The surface that this minibinder covers on the starvation-inducible DNA-binding protein is formed by two helical stretches and their adjoining loops, where aromatic side chains lie among charged ones. All structures and binding effects described here are computed rather than measured, and they may be mistaken.

The target sequence is: MSNTNNTTNQIGLEKADMSEVIAKLNSLLSSYHMFYINVRGYHWNVKGEHFFTLHPKFEELYTALQLQIDEIAERILTLGGTPLHAYSDFAQHTSISEDKNVKDGTTCVNGVVSGLQALIAEQRQVSALAVESDDQGTADLVDAYVQEQEKLIWMYNAFLG

The starting binder, of 63 residues, is: MLMSRSERRLRRAERRRRWRELNAEFNAKFDELYANRHKYSDAEFNRRARELAREYEAKMRAI

Folding the sequences together gives this model.
Amino acid sequence: MSNTNNTTNQIGLEKADMSEVIAKLNSLLSSYHMFYINVRGYHWNVKGEHFFTLHPKFEELYTALQLQIDEIAERILTLGGTPLHAYSDFAQHTSISEDKNVKDGTTCVNGVVSGLQALIAEQRQVSALAVESDDQGTADLVDAYVQEQEKLIWMYNAFLG
Amino acid sequence: MLMSRSERRLRRAERRRRWRELNAEFNAKFDELYANRHKYSDAEFNRRARELAREYEAKMRAI
Repeated sequence: MSNTNNTTNQIGLEKADMSEVIAKLNSLLSSYHMFYINVRGYHWNVKGEHFFTLHPKFEELYTALQLQIDEIAERILTLGGTPLHAYSDFAQHTSISEDKNVKDGTTCVNGVVSGLQALIAEQRQVSALAVESDDQGTADLVDAYVQEQEKLIWMYNAFLG
Repeated sequence: MLMSRSERRLRRAERRRRWRELNAEFNAKFDELYANRHKYSDAEFNRRARELAREYEAKMRAI
């Protein structure tokens, strides 16, 4: 049927469909920020016999999360949206809860695994909507994160013993 | 006890360098194990992964 410039964004995707994809990406962006600060807290506060092992692992994780946050925000912009950029908005839209005052290494690792599981579930929903909306670029982006995070769950479970 | 400020800084830098080397070694070994995960049952994979984790932990604690 007809091609109309008013119904598609600059990269040729339907604006109405992208409104929903953008909303899901902003919820995901919010969850990433919450998980990021939780992992920074684990990195700062972990105590005990696992400190020297987990401290660098948590740093490695939040460093990767920081890069992924940037990539998600850039995808939102590419789709014609505006990335959320206020702590109150992140707190309102996150699927991940704050994890305060965690110092025990095993408890930190359980928090990391739970957070990764939550991101994976949310990203599968984003991917499904993106595919339905002909937005393969968004699906490919989050599917790559899912694959890496699945690997990280197996890795962190190894530290749980 | 007679170490200078400069000597203490050098020792800390050496520890951080060794720390990063062990972390990279672990990551490389885990990535290889994970890439080959189809060769193992879940139970056998987990056994090998825990062995790597324990080896890594022991080395990190010894720095």

Two binder helices lie across this surface. One target stretch presents His50, Phe52, Thr53, Pro56, Lys57 and Glu60, and the other Lys151, Trp154, Met155, Ala158 and Phe159. Changes are always to the binder, and the residues they contact are always the target's. Each mutant is built on and compared with the current lead, initially the starting design.

The first mutant has glutamine in place of Tyr56, whose ring rests against the target's Thr53, Lys57 and Phe159. The change is predicted to be helpful, and this mutant becomes the current lead. Gln56 keeps the Thr53 contact and hydrogen-bonds to Lys57, which may prefer a flexible polar partner. Elsewhere, the binder's Phe26 loses its contacts, while its Phe30 reaches Phe159, its Leu33 meets Trp154 and its Asn46 hydrogen-bonds to that tryptophan.

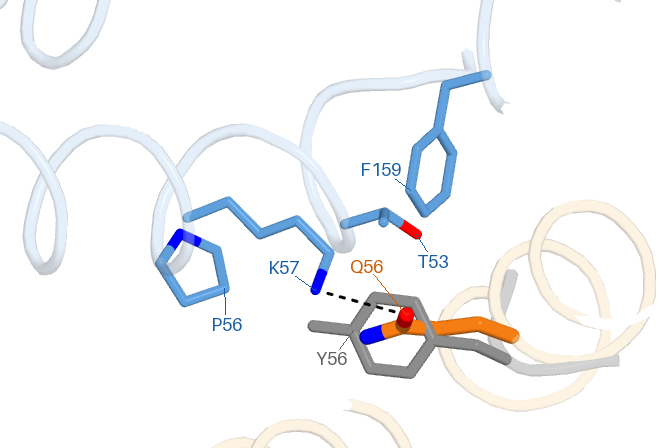
Glutamine (new side chain, orange) in place of Tyr56 (old side chain, gray), with target Thr53, Pro56, Lys57 and Phe159 in blue. Each close-up shows one of several predicted models, with close polar atoms joined by dashes; a bond that most other predictions lack is treated as absent in the text.

The next mutant has lysine in place of Asn23 and phenylalanine in place of both Asn46 and Met60. Asn23 hydrogen-bonds to target Lys57 and Glu60, Asn46 bonds to Trp154, and Met60 touches Phe52 and Thr53. Predicted affinity decreases sharply. Lys23 lies against Pro56, Phe46 against Trp154 and Asn157, and Phe60 against Phe52 alone. Losing the hydrogen bonds of both asparagines is a plausible cause.

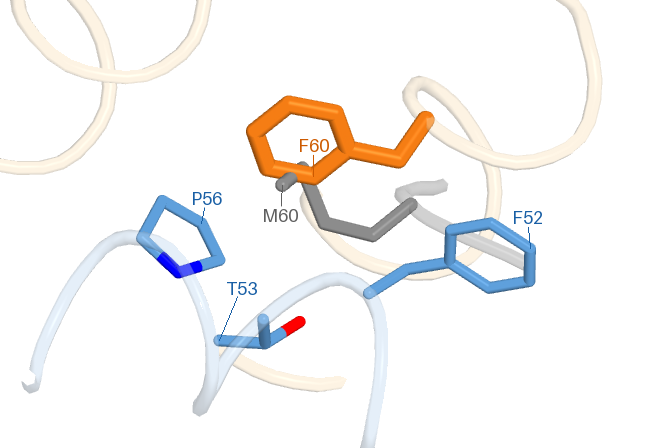
Phenylalanine in place of Met60, with target Phe52, Thr53 and Pro56.

Tryptophan in place of Tyr34 enlarges a first-helix ring that sits on target Lys151 and Trp154. The change is predicted to be harmless but brings no clear gain, and it is not kept. Trp34 touches the same residues, suggesting that either ring serves.

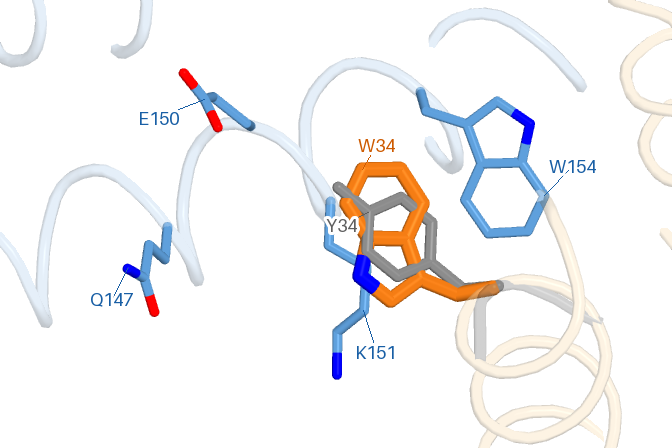
Tryptophan in place of Tyr34, with target Glu150, Lys151 and Trp154.

On the second helix, one mutant combines tyrosine in place of Gln56, serine in place of Glu57 and phenylalanine in place of Met60. The old residues all touch target Thr53, and Glu57 also engages His50 and Phe159. This mutant is inferior by the score. Tyr56 finds no stable partner, while Ser57 and Phe60 keep only Thr53, so the lost bonds to Lys57 and His50 may matter.

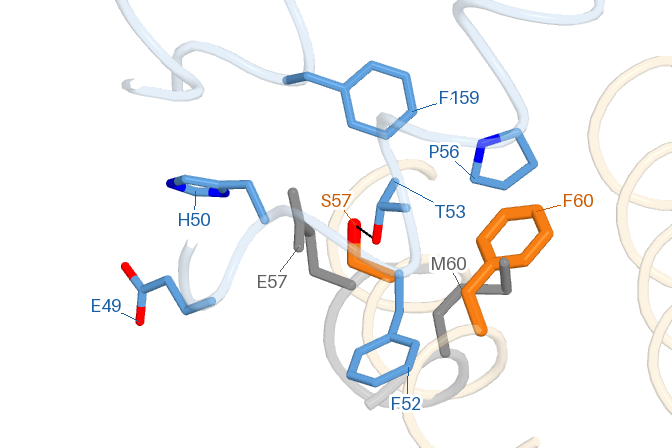
Serine in place of Glu57 and phenylalanine in place of Met60, with target His50, Phe52 and Thr53.

Leucine in place of Ala49 adds bulk where a methyl group meets target Trp154. By the model, the mutant is less likely to bind. Leu49 still touches Trp154, but the binder's Phe30 and Leu33 no longer do, as though the larger side chain displaces its neighbours.

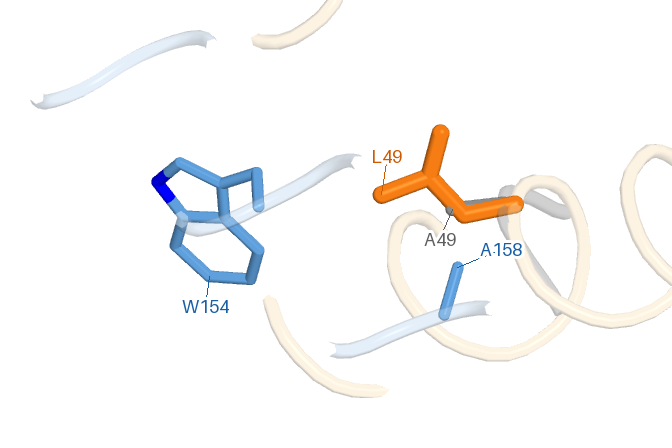
Leucine in place of Ala49, with target Trp154 and Ala158.

Proline in place of Phe30 alters a first-helix residue that lies against target Trp154, Met155 and Phe159. The change is predicted to be very harmful. No reliable bound arrangement emerges, probably because proline both removes the aromatic surface and disrupts the helix.

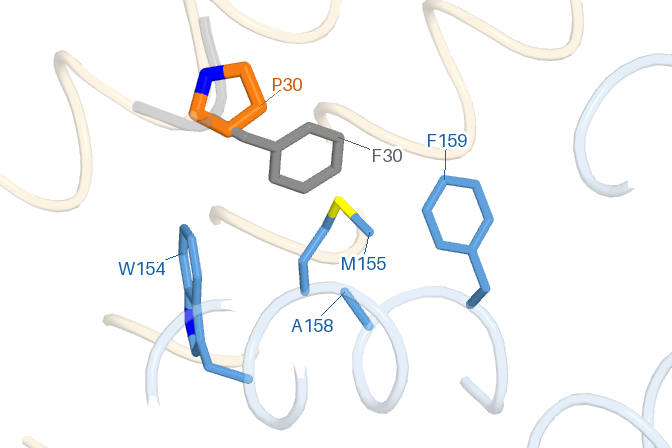
Proline in place of Phe30, laid onto the earlier design's pose, with target Trp154, Met155 and Phe159.

Another mutant carries tryptophan in place of both Asn46 and Arg50, with asparagine in place of Arg61. Asn46 bonds to target Trp154, Arg50 rests on Ala158 and Gly161, and Arg61 only grazes Glu49 and Phe52. The mutant is far inferior by the score. Trp46 touches Trp154, Asn157 and Ala158, and the other two positions keep their partners. The large rings may shift the binder, since its Asn23, Phe30 and Leu33 each lose a contact.

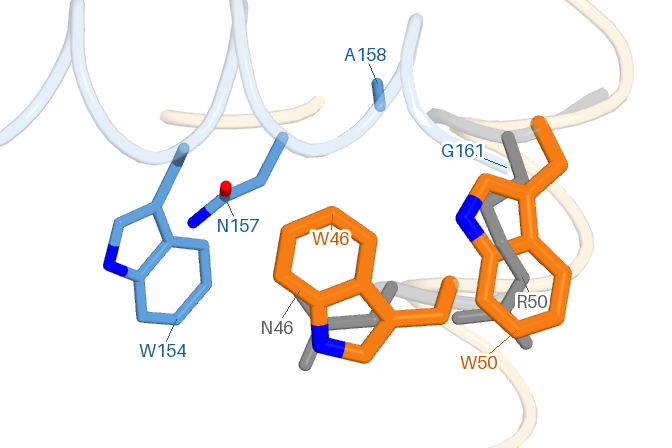
Tryptophan in place of Arg50 and Asn46, with target Trp154, Asn157, Ala158 and Gly161.

Isoleucine in place of Phe45 and phenylalanine in place of Ala49, both neighbours of target Trp154, come with histidine in place of Glu57, the partner of His50, Thr53 and Phe159. Predicted affinity decreases greatly. Ile45 has no lasting contact, Phe49 covers Trp154 and Ala158, and His57 bonds to the backbone of target Glu49 but leaves Phe159. The binder's Phe30, Leu33 and Asn46 lose their hold on Trp154, again suggesting crowding.

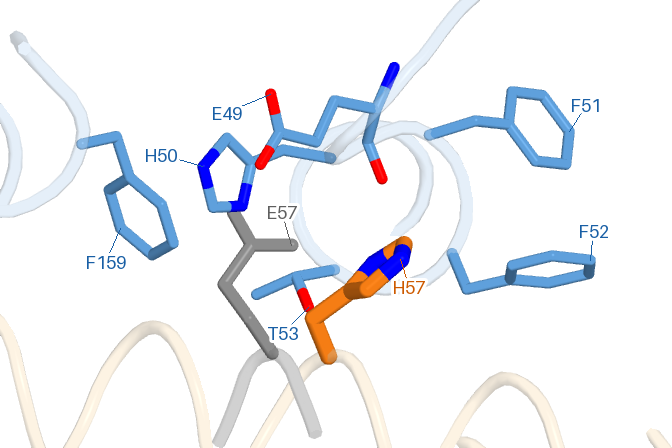
Histidine in place of Glu57, with target Glu49, His50, Thr53 and Phe159.

The following mutant has aspartate in place of Asn27, tyrosine in place of Gln56 and lysine in place of Glu57. Between them, the old residues hydrogen-bond to target His50, Thr53, Lys57 and Glu60. The model finds it much less likely to bind. Asp27 forms a salt bridge with target Lys57 but sits near the negative Glu60. Tyr56 makes no hydrogen bond, and the new lysine bonds to the Phe159 backbone instead of His50 and Thr53. Repulsion and lost bonds could both contribute.

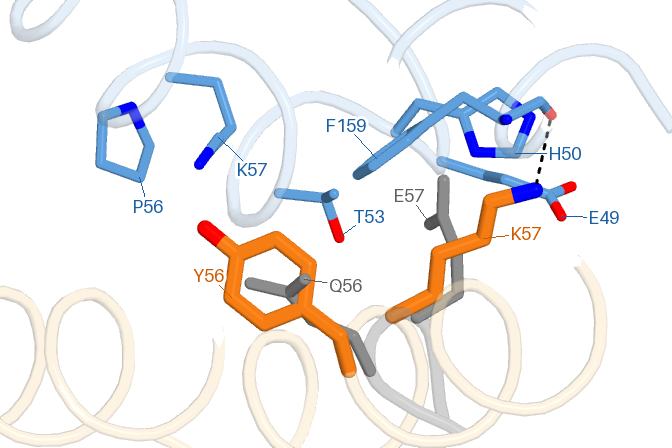
Lysine in place of Glu57 and tyrosine in place of Gln56, with target His50, Thr53, Lys57 and Phe159.

Arginine in place of Trp19 is combined with tryptophan in place of Tyr34 and leucine in place of Phe45. Trp19 lies on target Phe51 and Phe52, Tyr34 on Lys151 and Trp154, and Phe45 on Trp154. Predicted affinity increases, and all three changes pass into the current lead. Arg19 keeps Phe52, Leu45 keeps Trp154, Trp34 adds Glu150, and the binder's Asn23 gains Pro56. Since Trp34 alone makes little difference, the gain probably involves the other changes or the combination.

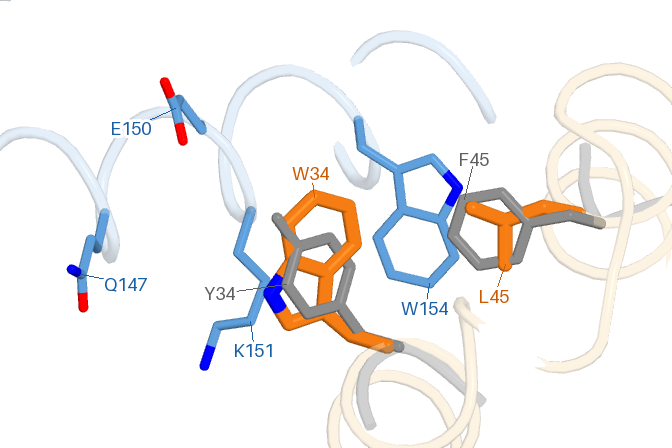
Tryptophan in place of Tyr34 and leucine in place of Phe45, with target Glu150, Lys151 and Trp154.

Aspartate in place of Phe30, lysine in place of Leu33 and leucine in place of Ala49 all alter residues lying against target Trp154. Together they are predicted to be strongly harmful. Asp30 retains only Met155, Lys33 scarcely reaches Trp154, and Leu49 stays on it. Charged groups presumably suit this hydrophobic patch poorly, and the binder's Asn46 and Gln56 also lose their hydrogen bonds.

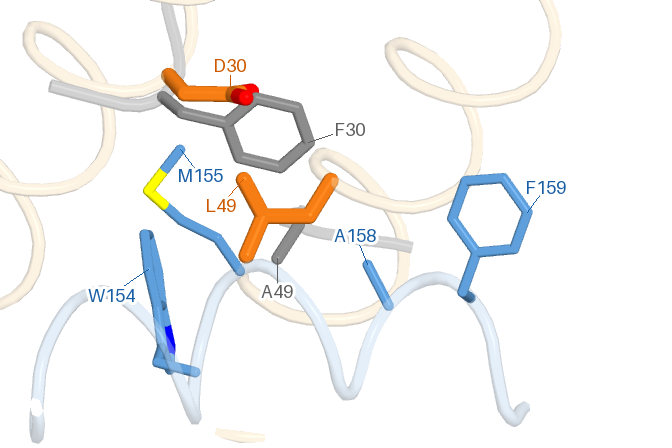
Aspartate in place of Phe30 and leucine in place of Ala49, with target Trp154, Met155 and Phe159.

Next come tryptophan in place of Arg19, lysine in place of Asn27 and tyrosine in place of Phe30. Arg19 touches target Phe52, Asn27 bonds to Lys57 and Glu60, and Phe30 covers the Trp154 patch. The mutant is inferior by the score. Trp19 and Tyr30 preserve their predecessors' contacts, whereas Lys27 merely touches Glu60 and approaches the positive Lys151. That makes it the likeliest liability, which a new salt bridge from the binder's Arg20 to Glu59 apparently cannot offset.

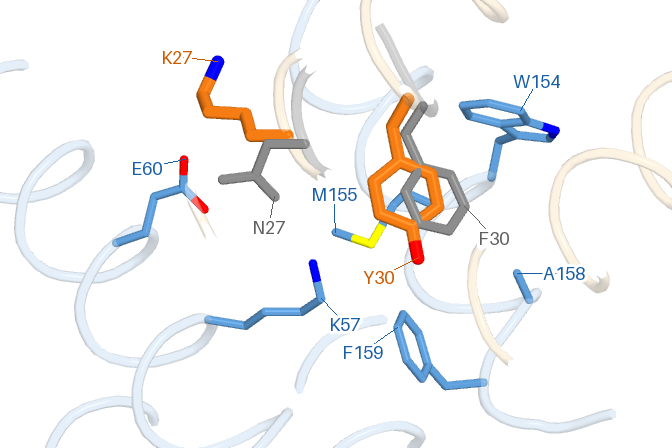
Tyrosine in place of Phe30 and lysine in place of Asn27, with target Lys57, Glu60, Trp154 and Phe159.

A further mutant has alanine in place of Arg50, tyrosine in place of Glu57 and glutamate in place of Met60. Arg50 contacts target Ala158 and Gly161, Glu57 bonds to His50 and Thr53, and Met60 lies on Phe52 and Thr53. Predicted affinity decreases. Ala50 hardly reaches Ala158, Tyr57 exchanges the old bonds for one to the Phe159 backbone, and the new glutamate keeps methionine's partners. Lost contacts or a charge beside Phe52 might be responsible.

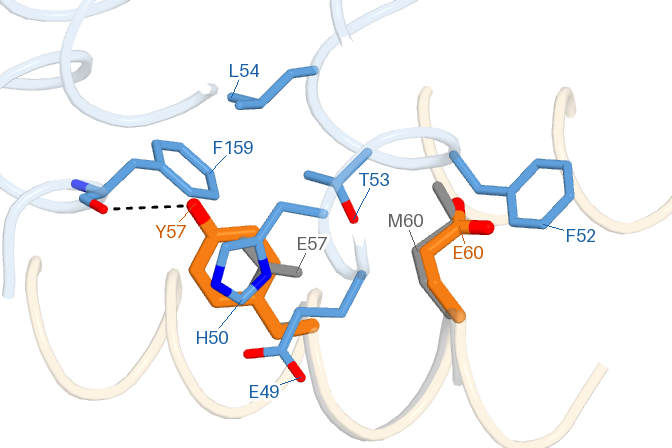
Tyrosine in place of Glu57 and glutamate in place of Met60, with target His50, Phe52, Thr53 and Phe159.

Leucine in place of Ala49, which still touches target Trp154, is now tried with Trp34 and Leu45 present in the binder. The change is predicted to be harmful. Leu49 adds Ala158 and the binder's Arg50 bonds to the Gly161 backbone, but Leu45 and Asn46 lose their hold on Trp154. In both backgrounds, bulk here seems to cost the neighbours their contacts.

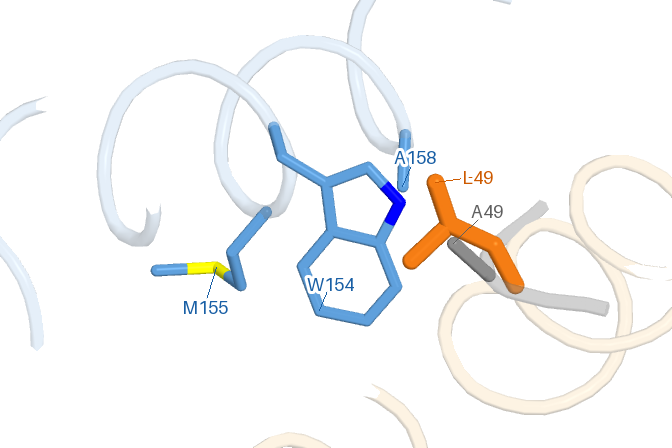
Leucine in place of Ala49, with target Trp154, Met155 and Ala158.

Tyrosine in place of Arg19, beside target Phe52, accompanies aspartate in place of Asn23 and tyrosine in place of Gln56, both hydrogen-bond partners of Lys57. By the model, this mutant is far less likely to bind. Tyr19 keeps Phe52, Asp23 pairs with Lys57 but lies near the like-charged Glu60, and Tyr56 rests on Thr53, Lys57 and Phe159 without bonding. An amide probably suits the oppositely charged pair better than an acid does, although no change is isolated.

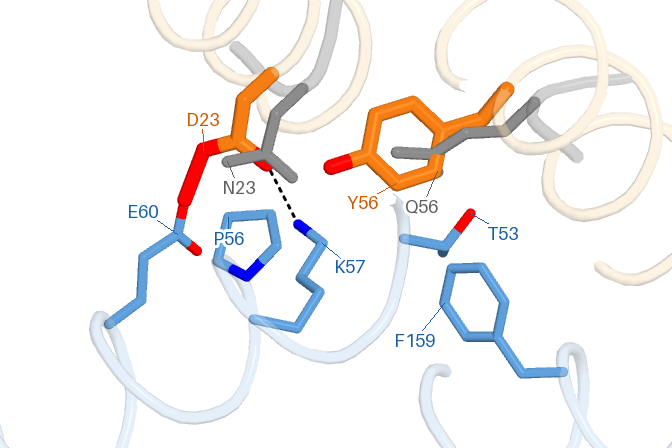
Tyrosine in place of Gln56 and aspartate in place of Asn23, with target Thr53, Lys57, Glu60 and Phe159.

Methionine in place of Ala53 is joined by glutamate in place of Gln56 and aspartate in place of Glu57. Ala53 touches target Ala158 and Phe159, Gln56 bonds to Lys57, and Glu57 bonds to His50 and Thr53. The mutant is about equal by the score and is not carried forward. Met53 adds Lys57 and Met155, Glu56 forms a salt bridge with Lys57, and Asp57 preserves the hydrogen bonds. These gains may be balanced by the binder's Asp57 and Phe30 falling short of Phe159.

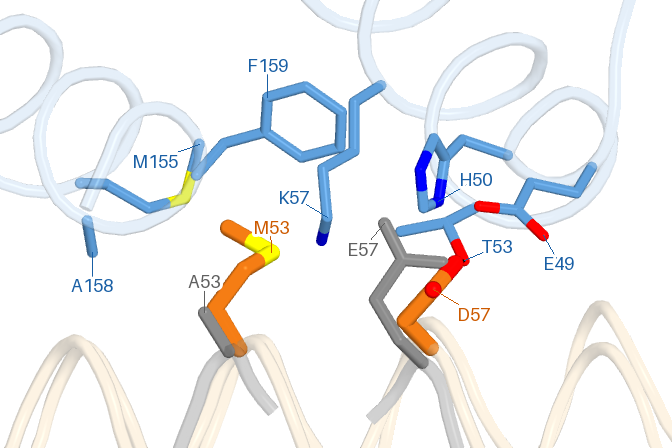
Aspartate in place of Glu57 and methionine in place of Ala53, with target His50, Thr53, Met155 and Phe159.

Lysine in place of Phe30 puts a flexible, charged chain where the ring meets target Trp154, Met155 and Phe159. Predicted affinity decreases steeply. Lys30 keeps only Met155 and comes close to the target's Lys57, so lost hydrophobic contact is probably compounded by repulsion.

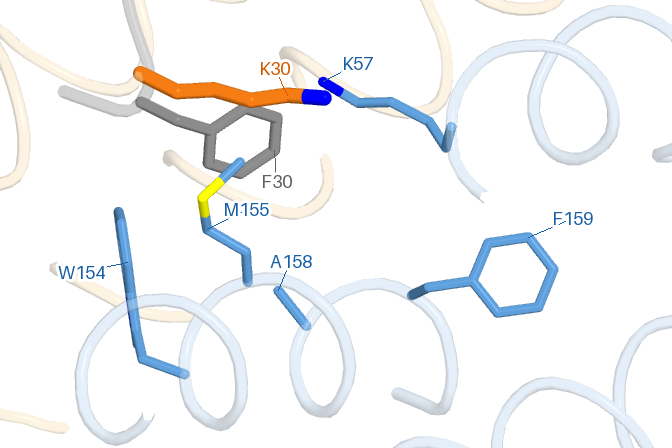
Lysine in place of Phe30, with target Lys57, Trp154, Met155 and Phe159.

Another mutant has tryptophan in place of Arg19, methionine in place of Trp34 and tyrosine in place of Met60. Arg19 and Met60 both touch target Phe52, while Trp34 spans Glu150, Lys151 and Trp154. It is far inferior by the score. Trp19 adds Phe51 and Tyr60 holds Phe52 and Thr53, but Met34 keeps only Lys151. The binder's Leu33 also leaves Trp154, and uncovering that ring may outweigh the contacts that its Phe26 regains.

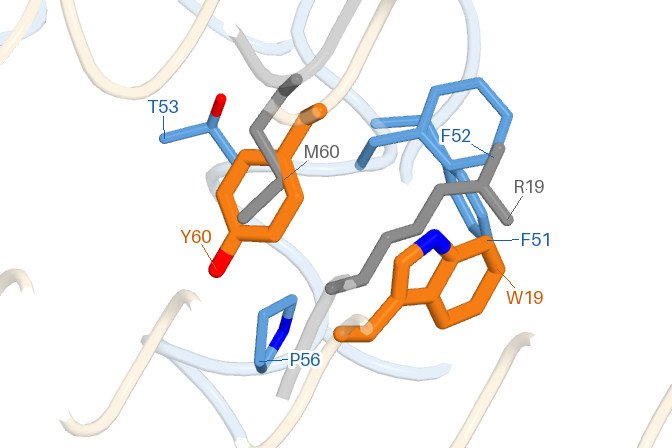
Tyrosine in place of Met60 and tryptophan in place of Arg19, with target Phe51, Phe52 and Thr53.

The best design overall has arginine in place of Trp19, tryptophan in place of Tyr34, leucine in place of Phe45 and glutamine in place of Tyr56. It is far superior to the start by the score, and its interface is predicted with confidence.

Its sequence is: MLMSRSERRLRRAERRRRRRELNAEFNAKFDELWANRHKYSDAELNRRARELAREQEAKMRAI

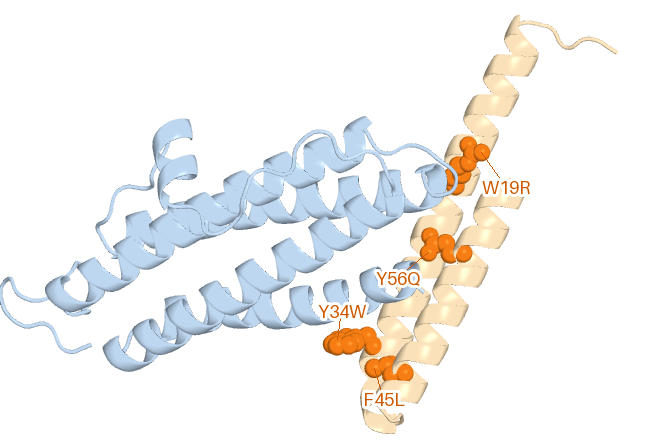
The whole final complex, with the target pale blue, the binder pale orange and side chains that differ from the start as orange spheres.

The predictions favor a binder that fits closely around the target's Trp154, Met155 and Phe159. The binder's Phe30 is central, supported by Leu33, an aromatic ring at position 34, leucine or phenylalanine at 45, a hydrogen-bonding Asn46 and a small Ala49. On the polar side, they favor amides at binder positions 23 and 27 facing target Lys57 and Glu60, glutamine or perhaps glutamate at 56 for Lys57, and an acidic residue at 57 for His50 and Thr53. The binder's Arg19 and Met60 cover Phe52, and its Arg50 covers the end of the target chain.

The clearest things to avoid, each tested alone, are proline or lysine at binder position 30, leucine at 49 and tyrosine at 56. Charges at 23 or 27 and large rings at 46 or 60 also appear unfavorable, though that evidence comes only from combined changes.